The starting design is an 83-residue helical minibinder that lays its first helix across a helical surface of the target, a Sel1 repeat family protein from an unclassified Acinetobacter. All structures and binding effects described here are computed, and none has been measured.

Target sequence: MNFRLYFLPLVIVFFLSSCSSSSSEPLILSEQQEKNILNEYKGLLEKKKYEKAYKKLLTLENVNNISSYAKNELGNFYENGIYVDKNLDSALKYYAEAGNENYIPAIYNVGRVRLEQGYYTEAASIFKEIENRFLS

Starting binder sequence: MSEELVLMYSTIAGRVSDDPELGREAGRFVVELRLRGLSLEEVLERARRRLAEIEARPDASDEDRARYRRFVEAVEAILRVLE

Computed backbone of the complex, before any changes:
């Protein structure tokens, strides 16, 4: 009876299982390089340079170890209309992509948005996945 | 304390009760007991027992009683969503 939950998780799992690729040469960064890049991005946010922050996130989607974080941040931009027009479908797409990479904050964001939309059964299924990860 | 679980339970409780601060209190309460191995039903029963104790105390204010009733409702909301 969980048609929506069944559809959403299966689509995520199916794409993760079928596709393991990068659209460009993956960047392999040192831990210090990752820190510097993230600090630069966060600095742009603090200065409210949202256009620059958004464009930087687009370049980070293909950077190993940052991809999920960048996608989750892009989801937040679309959900809240930061620099871009508010677009919940785009937000959910980015959150789901990051969640397929097992980025827990993005999985939480999908669940939260579904809860806000009133899809309680779908939200519950997503939240139970998080719960099982930390309680098992 | 698992921050991911606190955030999750707090969001559920805050959204359903329309009270984010109460949601955070309920979320922390739920996580603490869940990590000790209690089920959500046992957590809710613990909260209800505490409410009954508070309601029976002659020194508890009406405001304290009302606040704790809303807290129990917030805990119940978590169980109802996740059942």
């Amino acid at each position: 009876m969980n048609f929506r939950l069944y559809f959403l998780p299966l689509v995520i799992v199916f794409f993760l299982s079928s596709c393991s690729s990068s659209s460009s040469e993956p960047l392999i960064l040192s831990e210090q390089q990752e820190k510097n890049i993230l600090n630069e991005y966060k600095g742009l946010l603090e200065k409210k340079k949202y256009e620059k922050a958004y464009k930087k996130l687009l370049t980070l989607e293909n950077v190993n170890n940052i991809s999920s974080y960048a996608k989750n941040e892009l989801g937040n931009f679309y959900e809240n209309g930061i620099y871009v027009d508010k677009n919940l479908d785009s937000a959910l797409k980015y959150y789901a992509e990051a969640g397929n990479e097992n980025y827990i904050p993005a999985i939480y964001n999908v669940g939260r948005v579904r809860l806000e939309q009133g899809y309680y059964t779908e939200a519950a299924s997503i939240f139970k996945e998080i719960e099982n990860r930390f309680l098992s | 304390m698992s921050e991911e679980l606190v955030l999750m339970y707090s969001t559920i409780a805050g959204r359903v009760s329309d009270d984010p601060e109460l949601g955070r209190e309920a979320g922390r309460f739920v996580v603490e007991l869940r990590l000790r191995g209690l089920s959500l039903e046992e957590v809710l029963e613990r909260a209800r027992r505490r409410l009954a104790e508070i309601e029976a105390r002659p020194d508890a204010s009406d405001e304290d009683r009302a606040r704790y009733r809303r807290f129990v409702e917030a805990v119940e909301a978590i169980l109802r969503v996740l059942e």

The target residues at this site are all numbered above 100, which distinguishes them from the binder's. Along binder helix 1, Glu4 rests on Ile104 and Phe134, Leu5 on Glu131, Phe134 and Leu135, and Leu7 on Tyr108. Met8 and Ile12 cover Phe127. Hydrogen bonds join Tyr9 to Glu131, Thr11 to Tyr108, and Arg15 to the backbone of Glu116. From helix 2, Arg34 forms a salt bridge with Glu131, while Leu82 in helix 4 sits against Ala124.

## Step 1: positions 15 and 81

With p.Arg15Lys/p.Val81Ala, predicted binding is greatly reduced. In the starting design, Arg15 lies against target Leu115 and hydrogen-bonds to the Glu116 backbone, while Val81 grazes Leu115 and Ala124. The variant cannot be placed reliably, so its contacts are unknown. Shortening both side chains may loosen this end of the interface. The starting design remains the current lead.

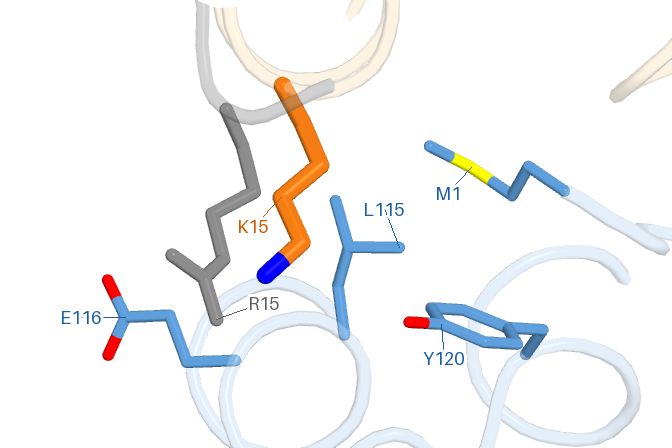
Binder p.Arg15Lys near target Leu115, Glu116 and Tyr120, with the old side chain gray, the new one orange and target residues blue. Only one of the repeated predictions is pictured each time, with dashes for its possible hydrogen bonds; the text counts only contacts that most of the models share.

## Step 2: positions 7 and 40

The calculation strongly disfavors p.Leu7Val/p.Leu40Arg. Leu7 leans on target Tyr108, whereas Leu40, in helix 3, only brushes Glu131. No dependable bound arrangement emerges for the variant. Valine has less reach and suits helices less well than leucine, and arginine might disturb the binder's own packing, so either could be responsible.

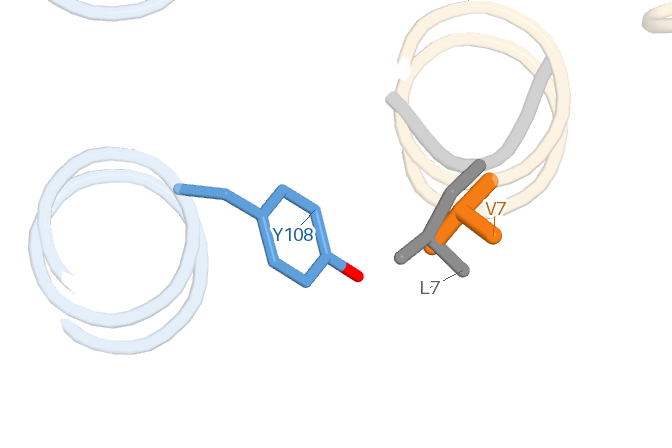
Binder p.Leu7Val beside target Tyr108.

## Step 3: positions 4 and 28

The pair p.Glu4Met/p.Arg28Glu is expected to help, and it becomes the current lead. Met4 keeps the glutamate's contacts with target Ile104 and Phe134 and adds Pro105 and Tyr108. Binder Met1 also settles against Phe134. A flexible, nonpolar side chain plausibly suits this hydrophobic patch better than a carboxylate. Position 28, in helix 2, has no lasting target contact before or after, though an indirect contribution is possible.

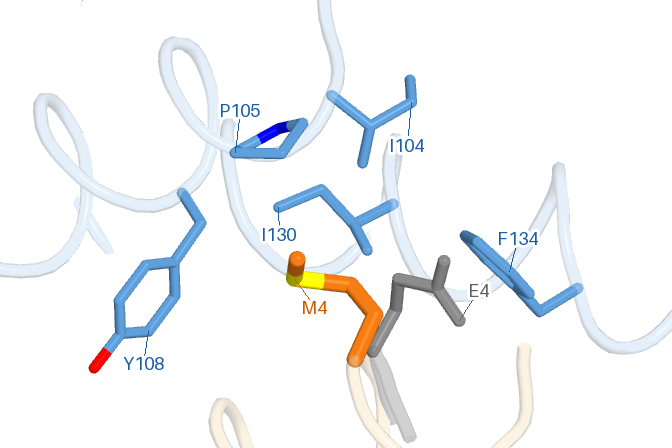
Binder p.Glu4Met among target Ile104, Pro105, Tyr108, Ile130 and Phe134.

## Step 4: positions 4 and 7

Introducing p.Met4Phe/p.Leu7Trp sharply reduces predicted binding. Phe4 retains the methionine's partners and adds target Ile130, and Trp7 stays on Tyr108. Elsewhere, Met8 gains Tyr108 and Val81 gains Phe127. However, binder Thr11 loses both its hydrogen bond and its packing with Tyr108, and Leu5 leaves Leu135. The bulky rings may shift the seating of helix 1, at a cost the new contacts do not repay.

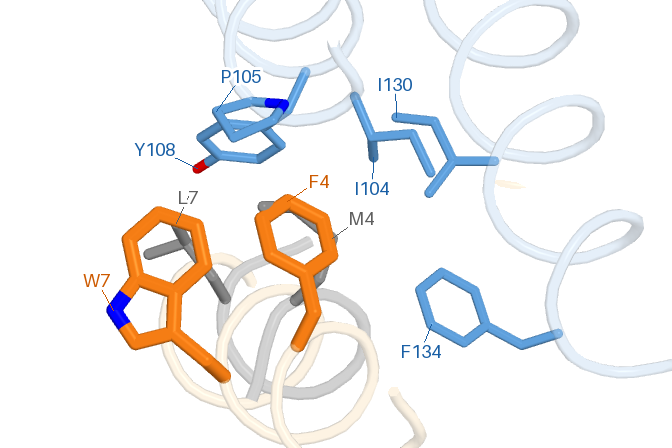
Binder p.Met4Phe/p.Leu7Trp with target Ile104, Pro105, Tyr108, Ile130 and Phe134.

## Step 5: positions 8 and 36

For p.Met8Ile/p.Arg36Gln, predicted binding is improved, and both substitutions are carried forward. Ile8 holds target Phe127 and Ile130, as methionine does, and also meets Tyr108. At the far end, binder Leu82 comes to rest on Lys128. The branched, less flexible isoleucine may fit the space between the aromatic rings more snugly. Neither residue at position 36 engages the target steadily, but its share of the gain cannot be separated.

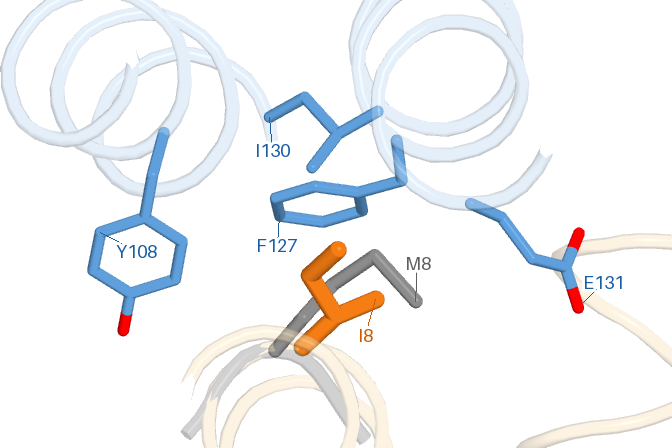
Binder p.Met8Ile among target Tyr108, Phe127, Ile130 and Glu131.

## Step 6: positions 10 and 81

The combination p.Ser10Ala/p.Val81Leu is favored by the calculation and joins the current lead. Where Val81 only skims target Leu115, Tyr120 and Ala124, the longer Leu81 packs against them and reaches Phe127. Binder Arg15 trades its Glu116 contacts for a hydrogen bond to Tyr120, and Leu82 gives up its backbone hydrogen bond to Lys128. Better filling of a hydrophobic patch is a likely explanation, although Ala10, which makes no steady target contact, may also stabilize helix 1.

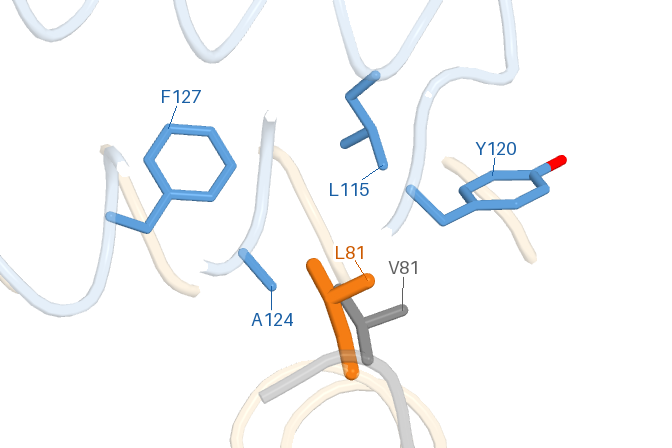
Binder p.Val81Leu with target Leu115, Tyr120, Ala124 and Phe127.

## Step 7: positions 9 and 11

Together, p.Tyr9Leu/p.Thr11Ser are expected to hurt badly. In the current lead, Tyr9 hydrogen-bonds to target Glu131, and Thr11 bonds to Tyr108 while packing against it and Arg112. The variant's placement is uncertain. Leucine cannot replace the tyrosine's hydrogen bond, and serine lacks threonine's methyl group, so both polar and packing losses are plausible.

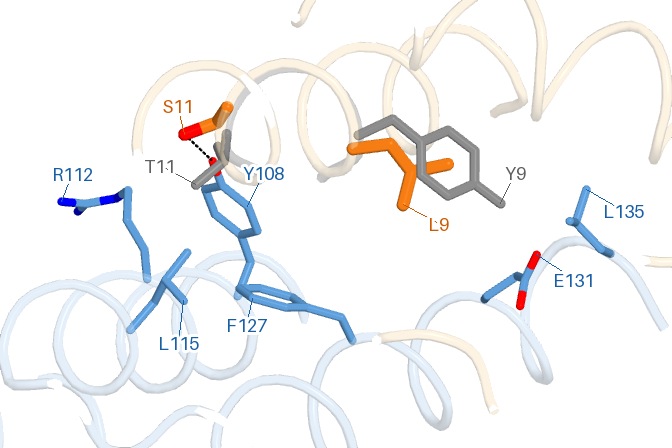
Binder p.Tyr9Leu/p.Thr11Ser with target residues including Tyr108, Arg112 and Glu131.

## Step 8: positions 5 and 83

With p.Leu5Arg/p.Glu83Arg, predicted binding falls steeply. Arg5 forms a salt bridge with target Glu131 but abandons the leucine's contacts with Phe134 and Leu135, and binder Arg34 loses its own bridge to Glu131. Arg83 merely brushes Lys128, without the earlier backbone hydrogen bond. Met4 also loses Pro105, and Arg15 its bond to Tyr120. The new charge pair seems to displace an existing one while sacrificing hydrophobic packing.

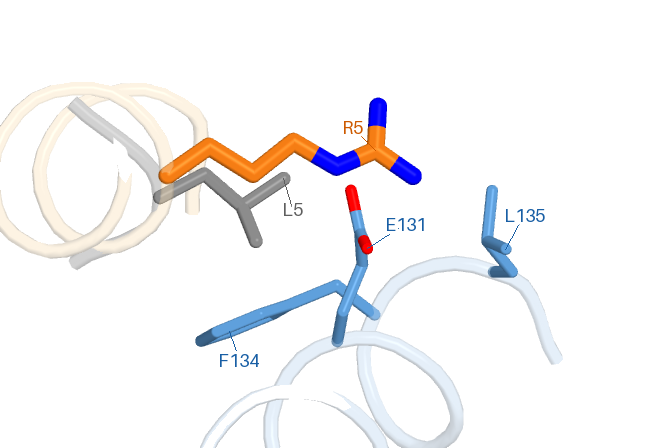
Binder p.Leu5Arg beside target Glu131, Phe134 and Leu135.

## Step 9: positions 1 and 83

The terminal substitutions p.Met1Thr/p.Glu83Pro are disfavored by the calculation. Position 1 makes only glancing contact with target Phe134 in either form, and Pro83 preserves the backbone hydrogen bond to Lys128. Nearby, binder Leu82 gains Phe127 while Leu81 loses Leu115. These small shifts do not clearly explain the result.

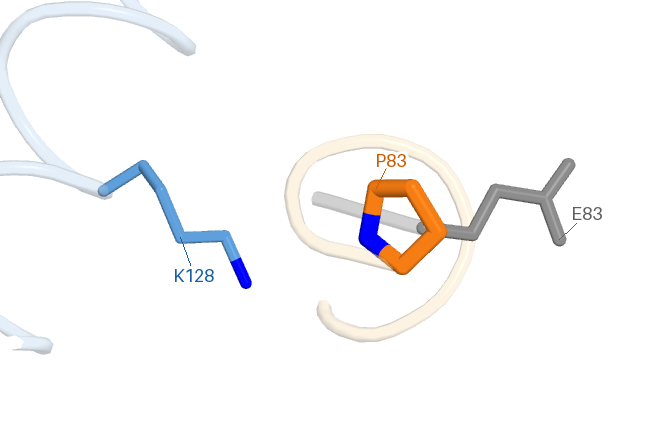
Binder p.Glu83Pro next to target Lys128.

## Step 10: positions 7 and 11

After p.Leu7Met/p.Thr11Met, predicted binding is much reduced. Met7 still lies on target Tyr108. Met11 keeps Arg112 and extends to Leu115 and Phe127, but gives up threonine's packing and hydrogen bond with Tyr108. Binder Arg15 and Leu81 also lose their interactions with Tyr120. As in step 4, a large drop accompanies loss of the link from position 11 to Tyr108, suggesting that it matters.

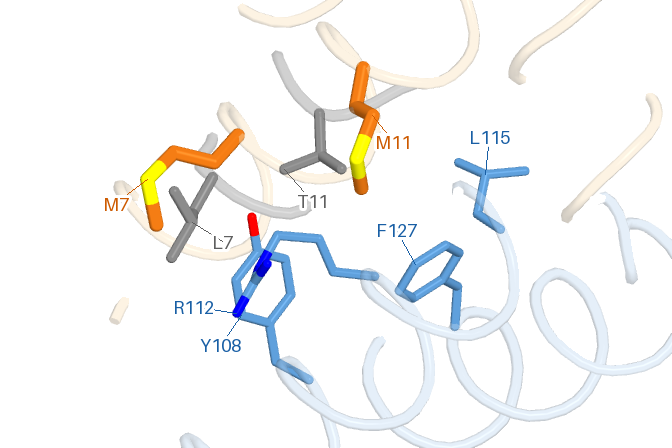
Binder p.Leu7Met/p.Thr11Met with target Tyr108, Arg112, Leu115 and Phe127.

## Step 11: positions 7 and 35

The pair p.Leu7Phe/p.Leu35Glu is expected to hurt considerably. Leu7 sits on target Tyr108 in the current lead, and Leu35 lies at the fringe of Phe134 and Leu135. The variant gives no trustworthy complex. A rigid ring might crowd Tyr108, or a carboxylate might be poorly tolerated beside the hydrophobic patch.

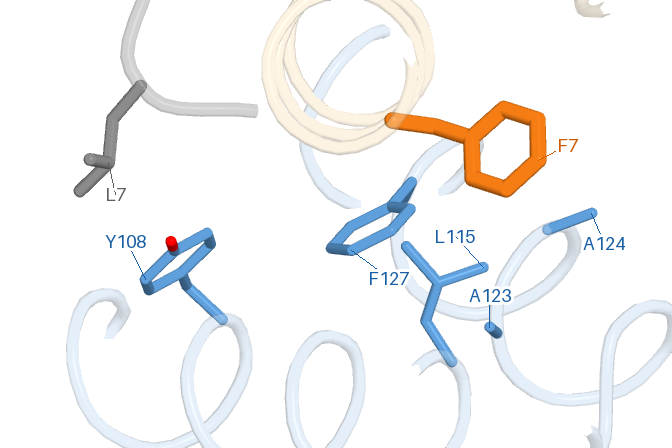
Binder p.Leu7Phe, with the variant overlaid on the earlier design's pose, and target residues including Tyr108, Leu115 and Phe127.

## Step 12: positions 34 and 82

The variant p.Arg34Gln/p.Leu82Val is heavily disfavored by the calculation. Arg34 ordinarily pairs with target Glu131 and lies along Leu135, while Leu82 covers Ala124. The new contacts cannot be assigned with confidence, but neutral glutamine cannot form a salt bridge, and valine may fall short of Ala124.

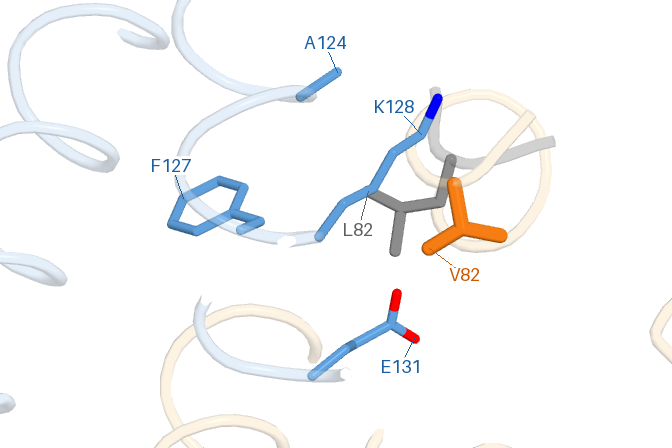
Binder p.Leu82Val, with the variant overlaid on the earlier design's pose, near target Ala124, Phe127, Lys128 and Glu131.

## Step 13: positions 34 and 82

With p.Arg34Lys/p.Leu82Tyr, predicted binding is greatly reduced. Lys34 keeps the positive charge yet makes no bridge to target Glu131 and scarcely reaches Leu135. Tyr82 spreads from Ala124 onto Phe127, Lys128 and Glu131, hydrogen-bonding to the last. Meanwhile, Met4 slips off Pro105 and Arg15 loses its bond to Tyr120. Charge alone appears insufficient at position 34, where arginine's reach and broad guanidinium group may be needed.

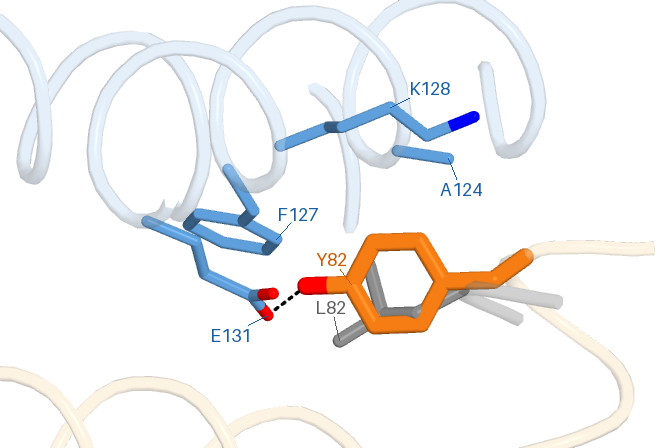
Binder p.Leu82Tyr with target Ala124, Phe127, Lys128 and Glu131.

## Step 14: positions 15 and 82

Combining p.Arg15Lys/p.Leu82Tyr is expected to hurt. Lys15 stays on target Leu115 but lacks arginine's hydrogen bond to Tyr120, while Tyr82 keeps Ala124 and adds Phe127 and Lys128. The penalty is milder than in step 13, which shares Tyr82. In that background, at least, lysine seems a more costly replacement for Arg34 than for Arg15.

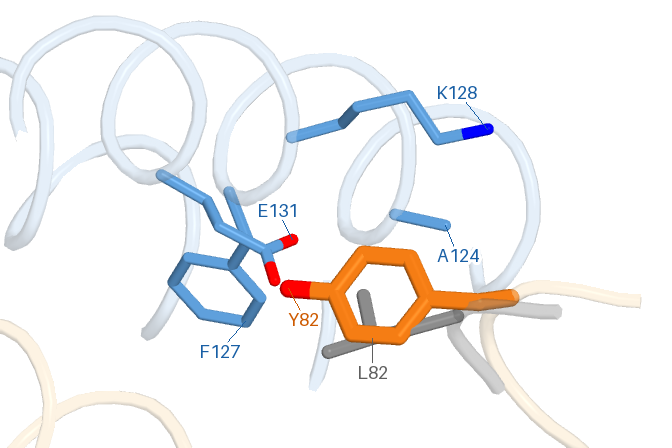
Binder p.Leu82Tyr beside target Ala124, Phe127, Lys128 and Glu131.

## Step 15: positions 5 and 15

For p.Leu5Ile/p.Arg15Asp, the calculation is strongly unfavorable. The current lead has Leu5 against target Glu131, Phe134 and Leu135, and Arg15 engaging Leu115 and Tyr120. The variant finds no convincing position on the target. Aspartate is short and could be repelled by nearby Glu116, while isoleucine's branching may fit position 5 poorly.

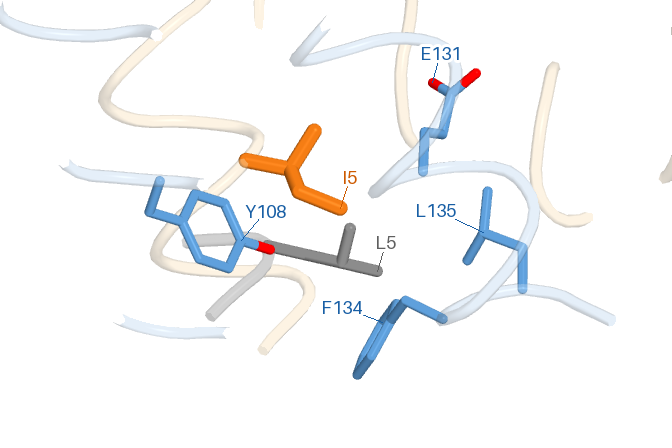
Binder p.Leu5Ile with target Tyr108, Glu131, Phe134 and Leu135.

## Step 16: positions 15 and 81

The substitutions p.Arg15Met/p.Leu81Glu cause a large reduction in predicted binding. Met15 touches target Leu115 and Glu116 but does not hydrogen-bond to Tyr120. Glu81 only grazes Tyr120 and Ala124, leaving Leu115 and Phe127. Binder Leu82 also loses Ala124, and Met4 loses Pro105. The cost of burying a charge probably keeps helix 4 from seating closely.

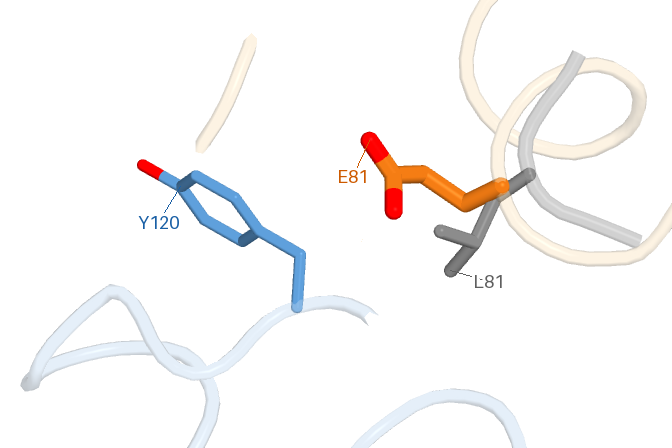
Binder p.Leu81Glu near target Tyr120, with the old binder overlaid on the new pose.

## Step 17: positions 34 and 82

The pair p.Arg34Leu/p.Leu82Tyr is expected to hurt severely. The modelled complex is too uncertain to show what replaces the contacts with target Glu131, Leu135 and Ala124, though leucine cannot supply the salt bridge. Glutamine, lysine and leucine at position 34 all accompany large losses. This points toward Arg34, with the caveat that position 82 changes each time.

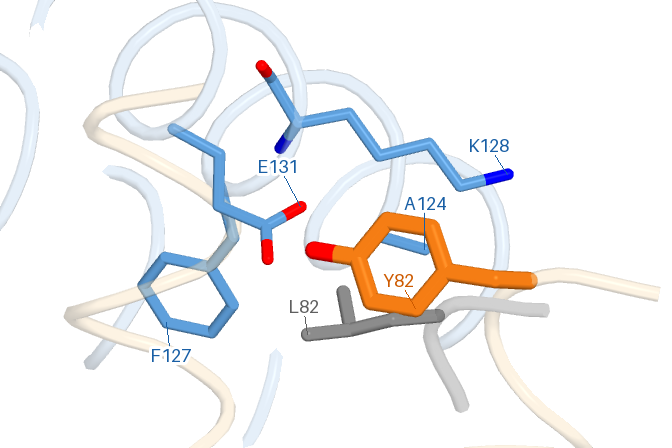
Binder p.Leu82Tyr, with the variant overlaid on the earlier design's pose, near target Ala124, Phe127, Lys128 and Glu131.

## Step 18: positions 1 and 4

With p.Met1Val/p.Met4Glu, predicted binding is reduced. Val1, like methionine, hardly meets target Phe134. Glu4 retains Ile104 and Phe134 but loses Pro105 and Tyr108. Elsewhere, binder Ile8 gains Glu131 and Leu81 loses Leu115. Position 4 thus mirrors step 3, supporting the inference that methionine suits this patch better than glutamate.

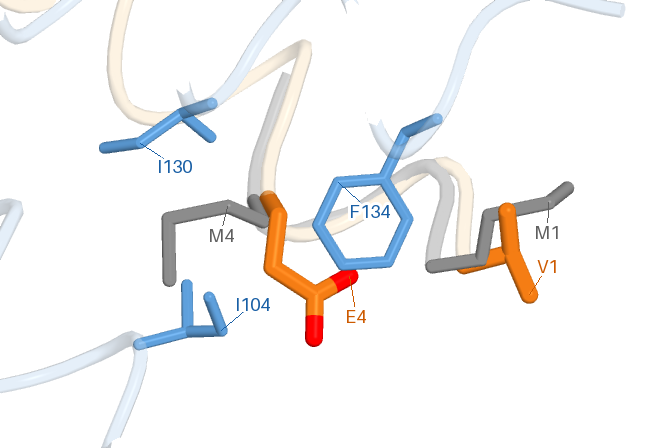
Binder p.Met1Val/p.Met4Glu near target Ile104, Ile130 and Phe134, with the old binder overlaid on the new pose.

## The final design and what the target favors

The best design overall comes from step 6. It carries p.Glu4Met/p.Met8Ile/p.Ser10Ala/p.Arg28Glu/p.Arg36Gln/p.Val81Leu, its interface is modelled with confidence, and its predicted binding is much improved over the start.

Final binder sequence: MSEMLVLIYATIAGRVSDDPELGREAGEFVVELRLQGLSLEEVLERARRRLAEIEARPDASDEDRARYRRFVEAVEAILRLLE

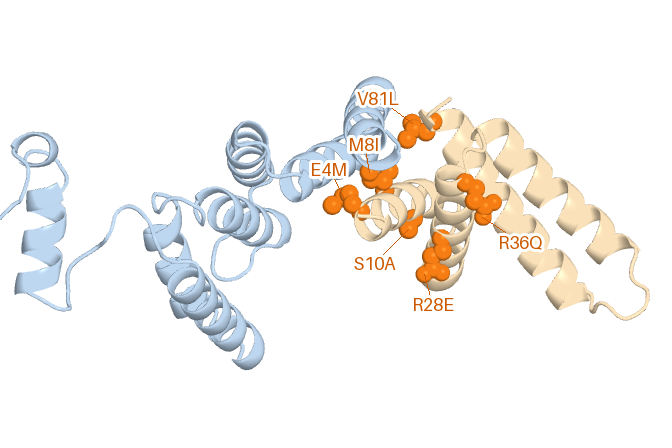
The final complex, with the target pale blue, the binder pale orange and side chains that differ from the start as orange spheres.

The predictions favor a binder that covers the target's hydrophobic surface with medium-sized nonpolar side chains. Helix 1 supplies Met4 at Ile104, Pro105, Tyr108 and Phe134, Leu5 at Phe134 and Leu135, Leu7 at Tyr108, and Ile8 and Ile12 at Phe127. Helix 4 adds Leu81 across Leu115, Tyr120, Ala124 and Phe127, with Leu82 on Ala124. Around these, the favored polar links are Thr11 to Tyr108, Arg15 to Tyr120, and both Tyr9 and Arg34 to Glu131.

The calculations argue against aromatic bulk at binder positions 4 and 7, charges at 4, 5 and 81, and replacing the polar anchors, even with similar residues. Tyrosine at 82 adds contacts without rescuing the loss of either arginine. Because every step changes two residues, these preferences remain inferences, but they suggest that added packing is most likely to help when the links to target Tyr108 and Glu131 stay intact.